Student: The target is a Pseudomonas phage tail fiber protein, possibly just one domain: MSAAVTLDSLTYYLSNQAIASRPTAWTVSLHSAAPGVDGIANELAYSGYARRAVVFDFDDSAPAAPFASNTADLTFPAPGTDQTVTHVVVWGGSVPLVIQALRDPKTLPAGVDAILAAGELIIGGTN

The starting minibinder has 76 residues: SLREYLIFIIQFLIILLIEFYGKKDKKAQEYIKKILELLKKVDKLSEKEIKESIKELQEFQEENFFFEIKELKFKQ

Co-folded model of the target and the binder:
Amino acid sequence: MSAAVTLDSLTYYLSNQAIASRPTAWTVSLHSAAPGVDGIANELAYSGYARRAVVFDFDDSAPAAPFASNTADLTFPAPGTDQTVTHVVVWGGSVPLVIQALRDPKTLPAGVDAILAAGELIIGGTN
Amino acid sequence: SLREYLIFIIQFLIILLIEFYGKKDKKAQEYIKKILELLKKVDKLSEKEIKESIKELQEFQEENFFFEIKELKFKQ
């Protein structure tokens, strides 16, 4: 995807609606149940938990199937007790841009770091 | 506020539609027009209407984009 396409969409959007700052920081949060429309409910809260910064890179080398993926590992430090993750939220600043149920719940075992390795968090189109 | 969230979710969906479907995809352009009309009236929407709109946009996002964690690794 070219920079010209991205600039055109941002220019069009902002031409008459430049009333809020564009998000400059992206983070990922983990949730044990549905977060709600504001993304806040059921976020994990174990000691050492924090949202992790994410940078996405777009891959349009296959034009019929473009996707974005995280460029670096996201490390959630070891919880003291087993945690269950059913939902993920991607934030732009304080705005919940993506709220997504996982296809299968994930368990974060006590005592071990959980790592979303680079390339393992993927956003794409279904068509 | 939920109104601000609606505005930002609309912004994000427009970007996703353009990035993943392109400017020339007819269905994406039709949906962009629909959500731009929603944006024009966002200041006049009730709290209930805003909440319903956010839910509708989140459902559209879920139907037309996927978000996947392929693998979690565990260290020590």

Where do they meet?

Tutor: The binder's first helix lies against hydrophobic target residues, including Trp26, Phe58, Val95 and Leu97. Its C-terminal strands pair with the target's backbone between Asp113 and Thr126. All structures and binding effects here are computed by a prediction model, not measured. Each variant changes the baseline, the best binder so far.

Student: What do F12L, E62F, F65Q and L72G do together?

Tutor: They are expected to hurt. In the baseline, Phe12 rests on target Trp26, Leu97 and Val98, and Leu72 on target Lys106 and Leu116. Shrinking both may cost hydrophobic packing, but the model cannot place this variant reliably.

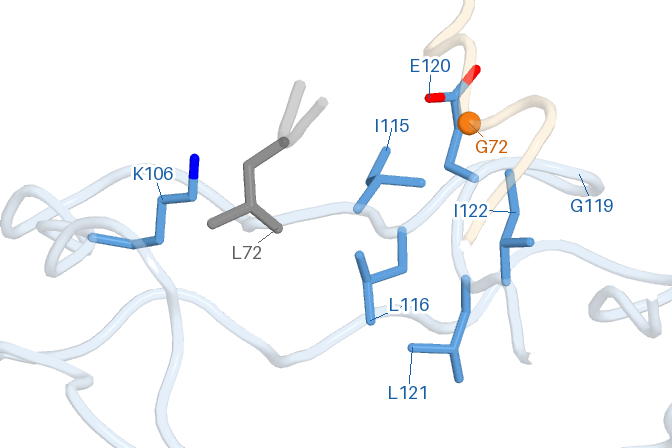
L72G overlaid on the baseline pose near target Lys106 and Leu116, with the old residue gray, the new orange and the target blue. The close-ups each come from a single predicted structure, whose polar contacts are dashed; a bond that most other predictions lack is treated as absent in the text.

Student: And Q11F, Q61V, E68I and E71N?

Tutor: A predicted loss, with no dependable binding geometry. Isoleucine cannot keep binder Glu68's salt bridge to target Arg103, nor valine Gln61's hydrogen bond to the target's Leu97 backbone. Either could matter.

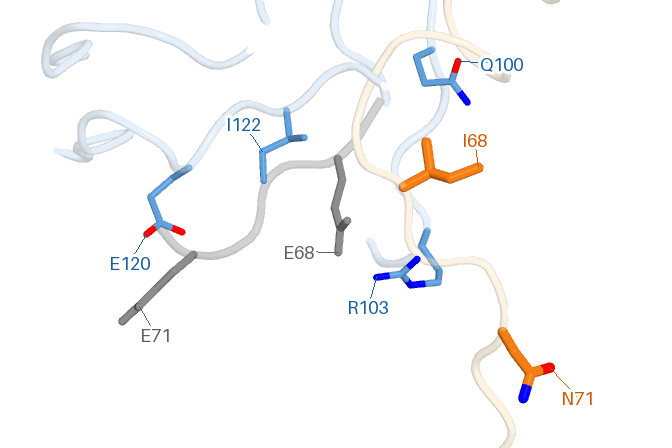
E68I and E71N overlaid on the baseline pose near target Arg103 and Glu120.

Student: What about F20Q with K51L?

Tutor: This variant is less likely to bind, by the model, and its placement is uncertain. Binder Lys51 has no lasting contact, whereas Phe20 nestles among target Phe58, Pro66, Phe67, Ile123 and Gly124. A polar amide probably suits that oily patch poorly.

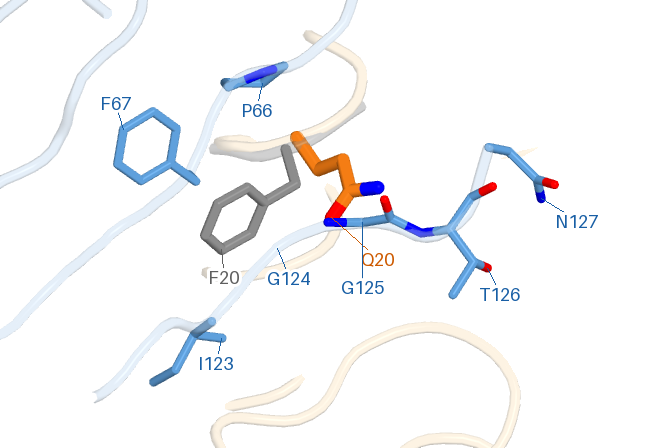
F20Q overlaid on the baseline pose near target Pro66, Phe67 and Ile123.

Student: How does F8L fare?

Tutor: It brings a large predicted gain and becomes the baseline. In the first helix, Phe8 touches only target Val95, while leucine also reaches Ala20 and Pro23. Binder Ile7 and Gln11 engage target Ala20 too, suggesting that the smaller side chain lets the helix settle against that loop.

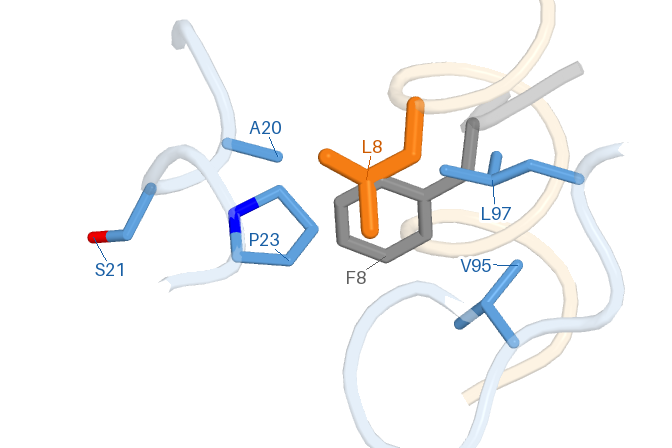
F8L beside target Ala20, Pro23 and Val95.

Student: And K33T?

Tutor: Predicted binding is essentially unchanged, so the baseline stays. Lys33 and Leu36, in the binder's second helix, both lose contact with target Asp8, which appears dispensable.

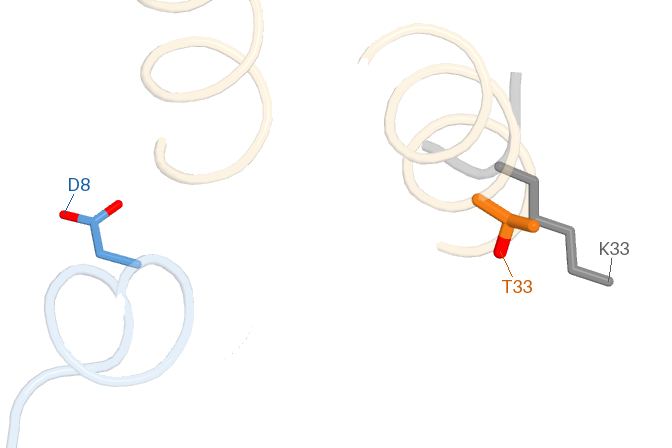
K33T beside target Asp8.

Student: What happens with Y5L?

Tutor: The variant is predicted to bind far more weakly. Leucine keeps target Pro96 but loses tyrosine's contact with Val95 and its hydrogen bond to the Val37 backbone. Binder Ile7 and Leu8 also leave target Ala20, so the start of the helix may sit less well.

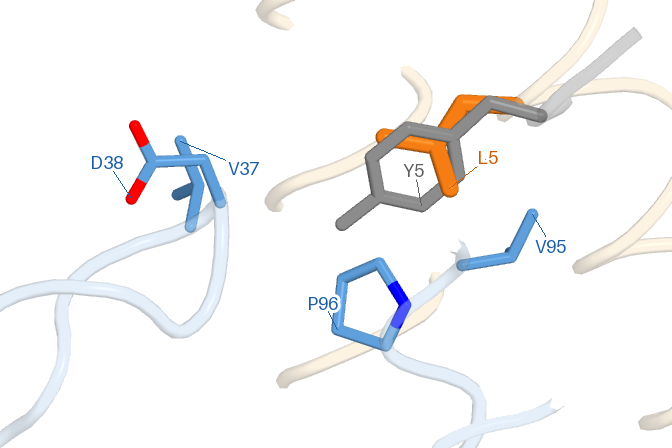
Y5L near target Val37, Val95 and Pro96.

Student: What of L39V, F66Q, E68T and E71Q?

Tutor: A large predicted loss, leaving no trustworthy pose. In the baseline, Phe66 covers target Ile122, Gly124 and Gly125, Glu68 meets target Arg103, and Leu39 touches target Tyr12. Stripping the first strand of that side-chain support is one plausible cause.

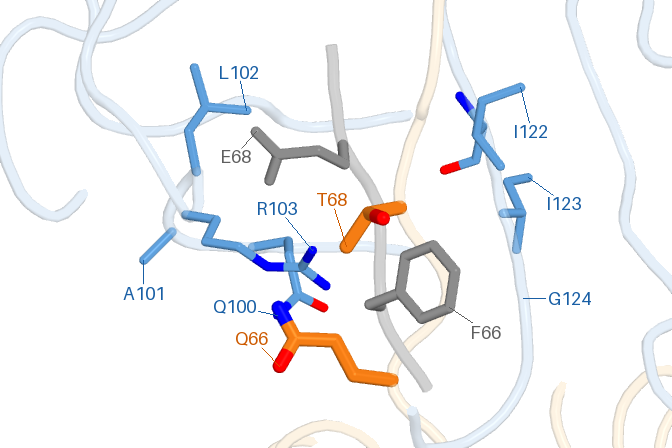
F66Q and E68T overlaid on the baseline pose near target Arg103, Ile122 and Gly124.

Student: How about Y21F?

Tutor: The model finds little difference, and tyrosine stays. Without its hydroxyl, the binder's ring loses its hydrogen bonds to target Thr126 and only grazes Gly125. Those bonds seem to add little, perhaps because water can replace them.

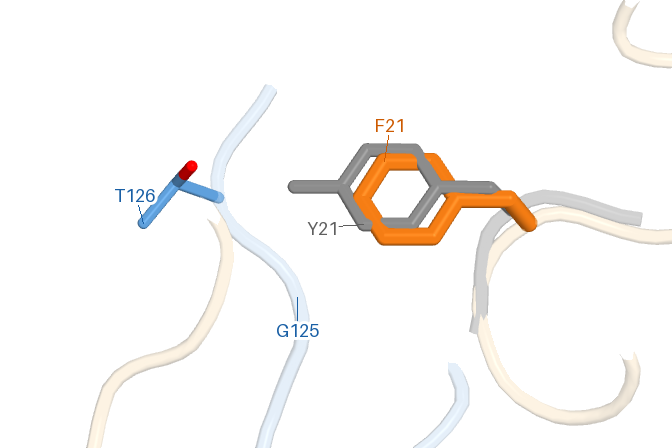
Y21F beside target Gly125 and Thr126.

Student: And F67I with F74Y?

Tutor: The pair is expected to help, and both carry forward. On the first strand, Ile67 keeps target Gln100 and Ile123 while trading Val98 for Val88 and Leu121. Isoleucine favors strands and may fit this hollow better. Binder Tyr74 keeps phenylalanine's contacts with target Pro109, Val112 and Ala114. Neither change can be credited alone.

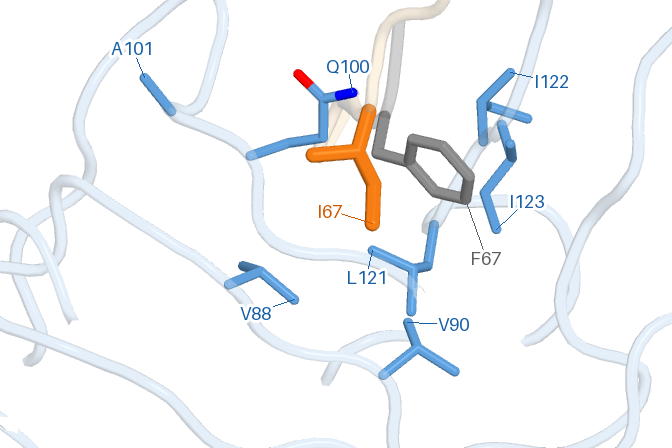
F67I among target Val88, Gln100, Leu121 and Ile123.

Student: What does Q11F do by itself?

Tutor: Binding is predicted to weaken. The ring finds target Leu10 and Leu14 but gives up glutamine's contact with Ile19 and hydrogen bond to the Ala20 backbone. Binder Ile7 and Leu8 lose Ala20 too. The new hydrophobic contacts apparently do not repay the hold on that loop.

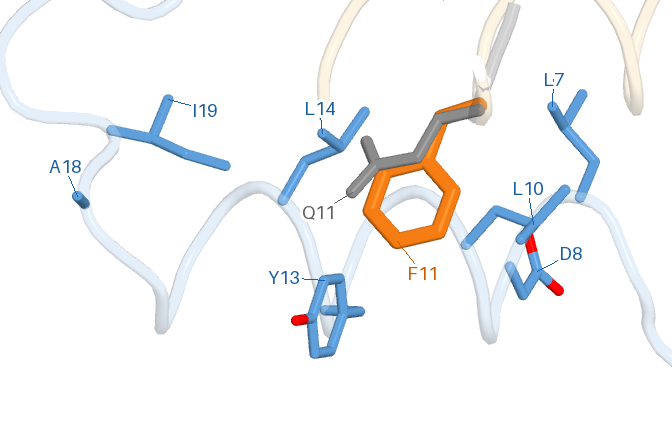
Q11F near target Leu10, Leu14 and Ile19.

Student: And F12M with L36F?

Tutor: A predicted loss. Binder Met12 retains target Trp26 and Leu97 but not Val98. Phe36 reaches target Leu7 and Leu10, where leucine only brushes Gln17, and binder Ile7 leaves target Ala18 and Ala20. Either the missing ring or the added bulk could unsettle the first helix.

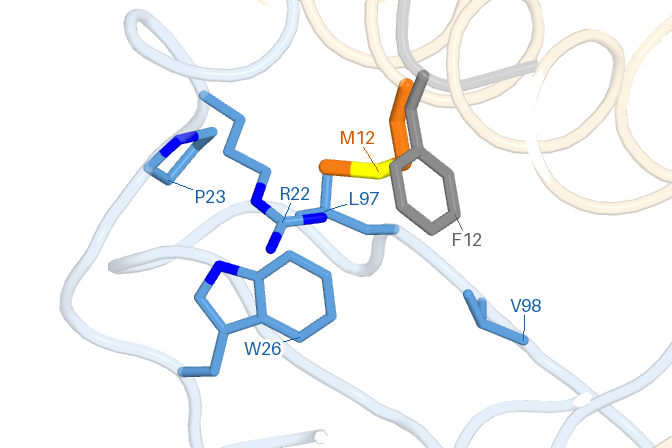
F12M beside target Trp26, Leu97 and Val98.

Student: What about E19I, K40L, I67M and K70M?

Tutor: They are expected to hurt greatly. Binder position 40 loses target Gln17, and Ile7 loses target Ala18. Yet positions 19 and 70 keep their partners, and Met67 adds target Val98 and a backbone bond to Arg103. The contacts don't explain so large a drop.

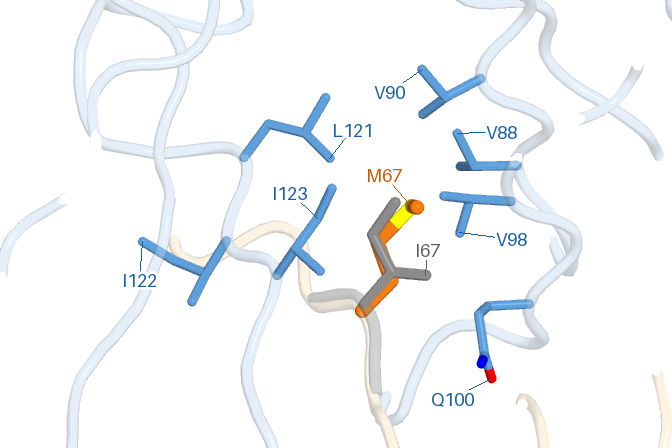
I67M among target Val88, Val98, Leu121 and Ile123.

Student: How does Y74D turn out?

Tutor: It makes binding less likely, by the model. On the second strand, tyrosine spans target Pro109, Val112 and Ala114, but aspartate reaches only Val112. A short, charged side chain is probably a poor cover for this nonpolar surface.

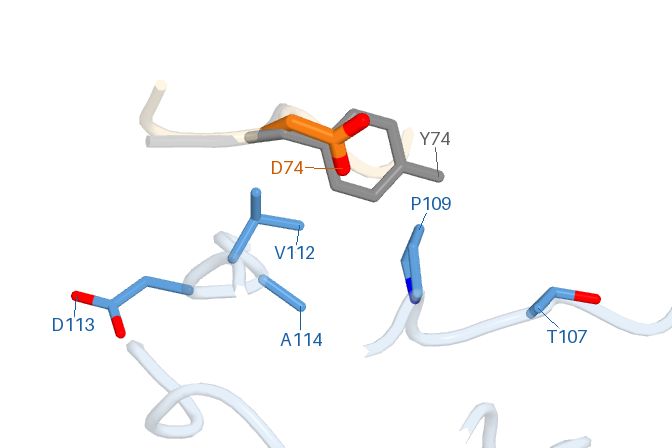
Y74D near target Pro109, Val112 and Ala114.

Student: And F12W, K40Y, F66I and I67M?

Tutor: Predicted binding falls steeply. Binder Trp12 and Met67 preserve the earlier packing partners, while Tyr40 loses target Gln17. Ile66 keeps its backbone bond to target Gly124 but lies only against Thr126, whereas phenylalanine also covers Arg103, Ile122, Gly124 and Gly125. That lost coverage is a reasonable suspect, though it is not isolated.

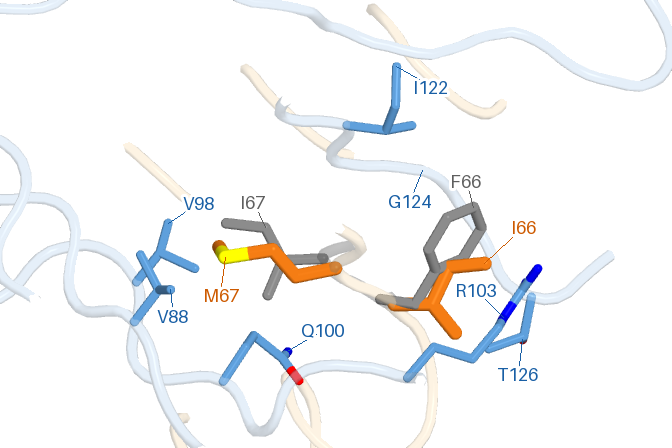
I67M and F66I near target Val88, Arg103, Ile122 and Thr126.

Student: What do Y5V, I14R, L72I and K75R give?

Tutor: A predicted gain, and all four enter the baseline. Binder Ile72 adds target Ala114 to Lys106 and Leu116, Arg75 adds packing against target Ile115, and Arg14 just skims target Ser9. Val5 loses a hydrogen bond to target Ser94 but, unlike the earlier leucine, holds Val95, so tyrosine is not essential here. The benefit may be shared among the changes.

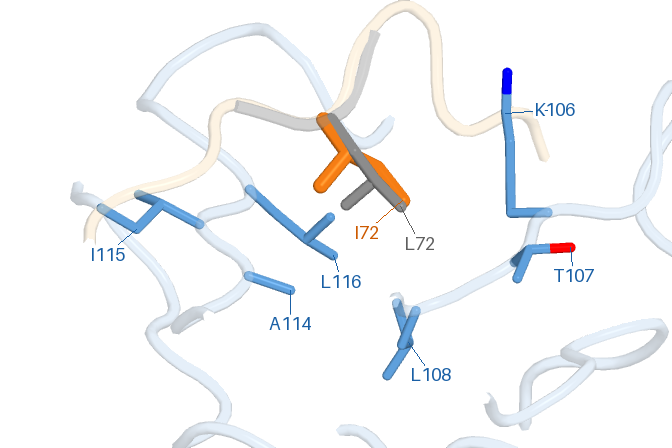
L72I beside target Lys106, Ala114 and Leu116.

Student: How about Q11N, K55Q, F66H and Y74N?

Tutor: By the model, this variant is much less likely to bind. Binder Asn11, a carbon shorter than glutamine, misses the target's Ala20 backbone. His66 packs only against target Gly124, and Asn74 loses target Thr107 and Ala114. Gln55 firms up a contact with target Val37, but that seems too little to offset three thinned patches.

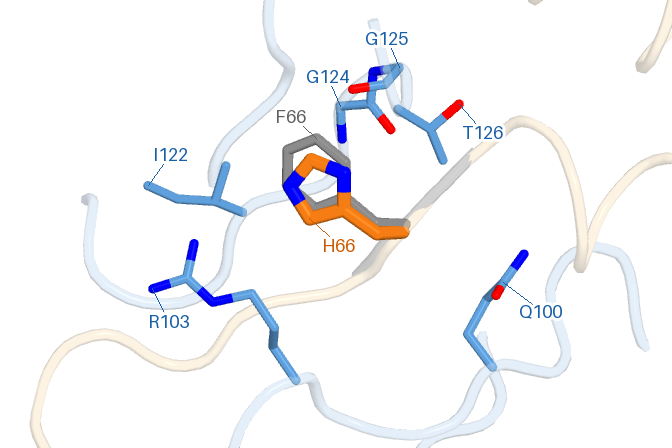
F66H near target Arg103, Ile122 and Gly124.

Student: And Q11M, E19V, Y21Q and E71Y?

Tutor: Together they are expected to hurt. Binder Met11 swaps the bond to target Ala20 for contact with Leu14, echoing Q11F, and Gln21 loses tyrosine's hold on the target's C-terminus. Val19 still meets target Phe58. Tyr71 removes a negative charge beside target Glu120, but any relief appears outweighed.

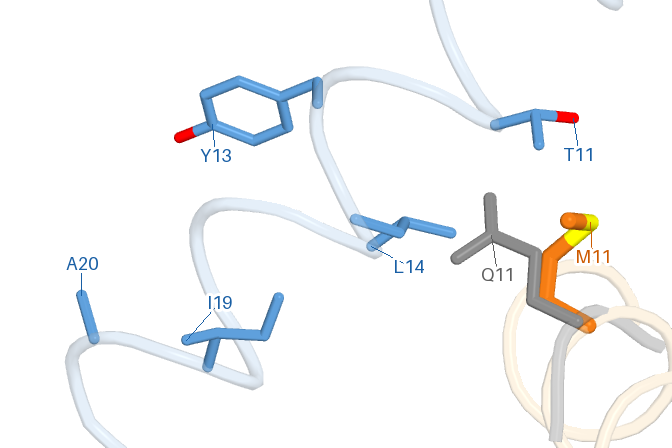
Q11M near target Leu14, Ile19 and Ala20.

Student: What happens with I7D, L8Y, K23V and K40R?

Tutor: Much weaker binding is predicted. Binder Asp7 abandons isoleucine's contacts with target Ala18, Ile19 and Ala20. Tyr8 reaches target Arg22 and Gly92 but loses Ala20, as does binder Gln11. Positions 23 and 40 hardly engage the target either way, so charge and bulk beside that loop are the likelier causes.

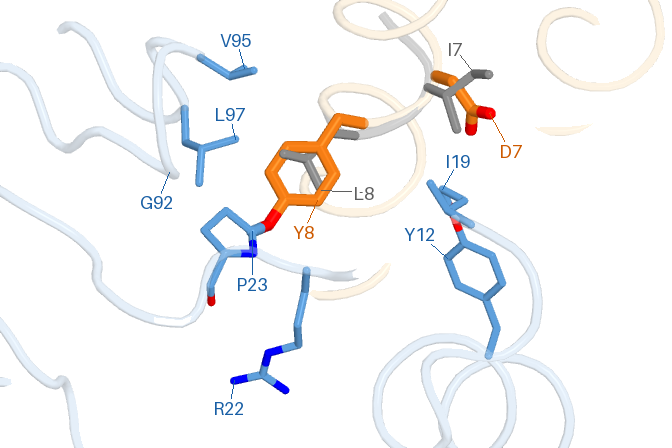
L8Y and I7D near target Ile19, Arg22, Pro23 and Val95.

Student: And F12I, Q61F, E62I and E68K?

Tutor: A large predicted loss. Binder Lys68 forfeits the salt bridge to target Arg103, and Ile12 loses target Val98. Phe61 exchanges hydrogen bonds for packing against target Val98, Gln100 and Ile123, while position 62 stays peripheral. Binder Ile7 and Leu8 again leave target Ala20, so the charge reversal may be only part of the cause.

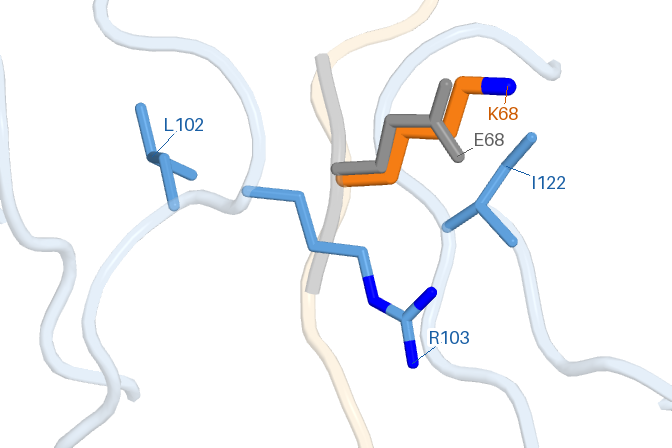
E68K near target Arg103 and Ile122.

Student: Which design comes out best overall?

Tutor: The one carrying Y5V, F8L, I14R, F67I, L72I, F74Y and K75R. It is predicted to bind far more tightly than the start, with a confidently modelled interface: SLREVLILIIQFLRILLIEFYGKKDKKAQEYIKKILELLKKVDKLSEKEIKESIKELQEFQEENFFIEIKEIKYRQ

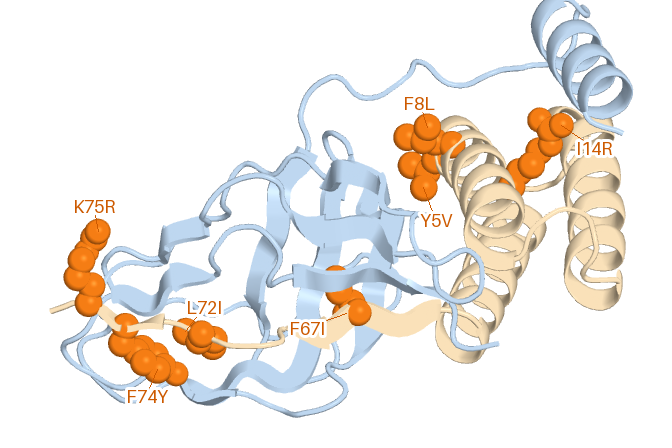
The final complex, with the target pale blue, the binder pale orange and side chains that differ from the start as orange spheres.

Student: So what does this target want from a binder?

Tutor: The predictions favor a closely seated helix together with strands that pair along the target's backbone. On the helix, the clearest evidence supports leucine at 8, between target Ala20, Pro23 and Val95, and glutamine at 11, bonded to the target's Ala20 backbone. Position 5 does well when it reaches target Val95, as tyrosine and valine do. Grouped changes suggest keeping Ile7 on the target's Ala20 loop, Phe12 by target Trp26 and Phe20 by target Phe58.

On the strands, the model prefers an aromatic ring at 74 over target Pro109 and Ala114. Less directly, it favors Phe66 across target Gly124 and Gly125, isoleucines at 67 and 72, and Glu68 opposite target Arg103.

The binder's Lys33 contact and Tyr21 hydroxyl look optional. The predictions argue against aromatic bulk at 8, leucine at 5, hydrophobic replacements at 11, polar substitutes for the hydrophobic side chains at 7, 20, 66 and 74, and positive charge at 68. Be wary, too, of new contacts that cost the helix its hold on the target's Ala20 loop.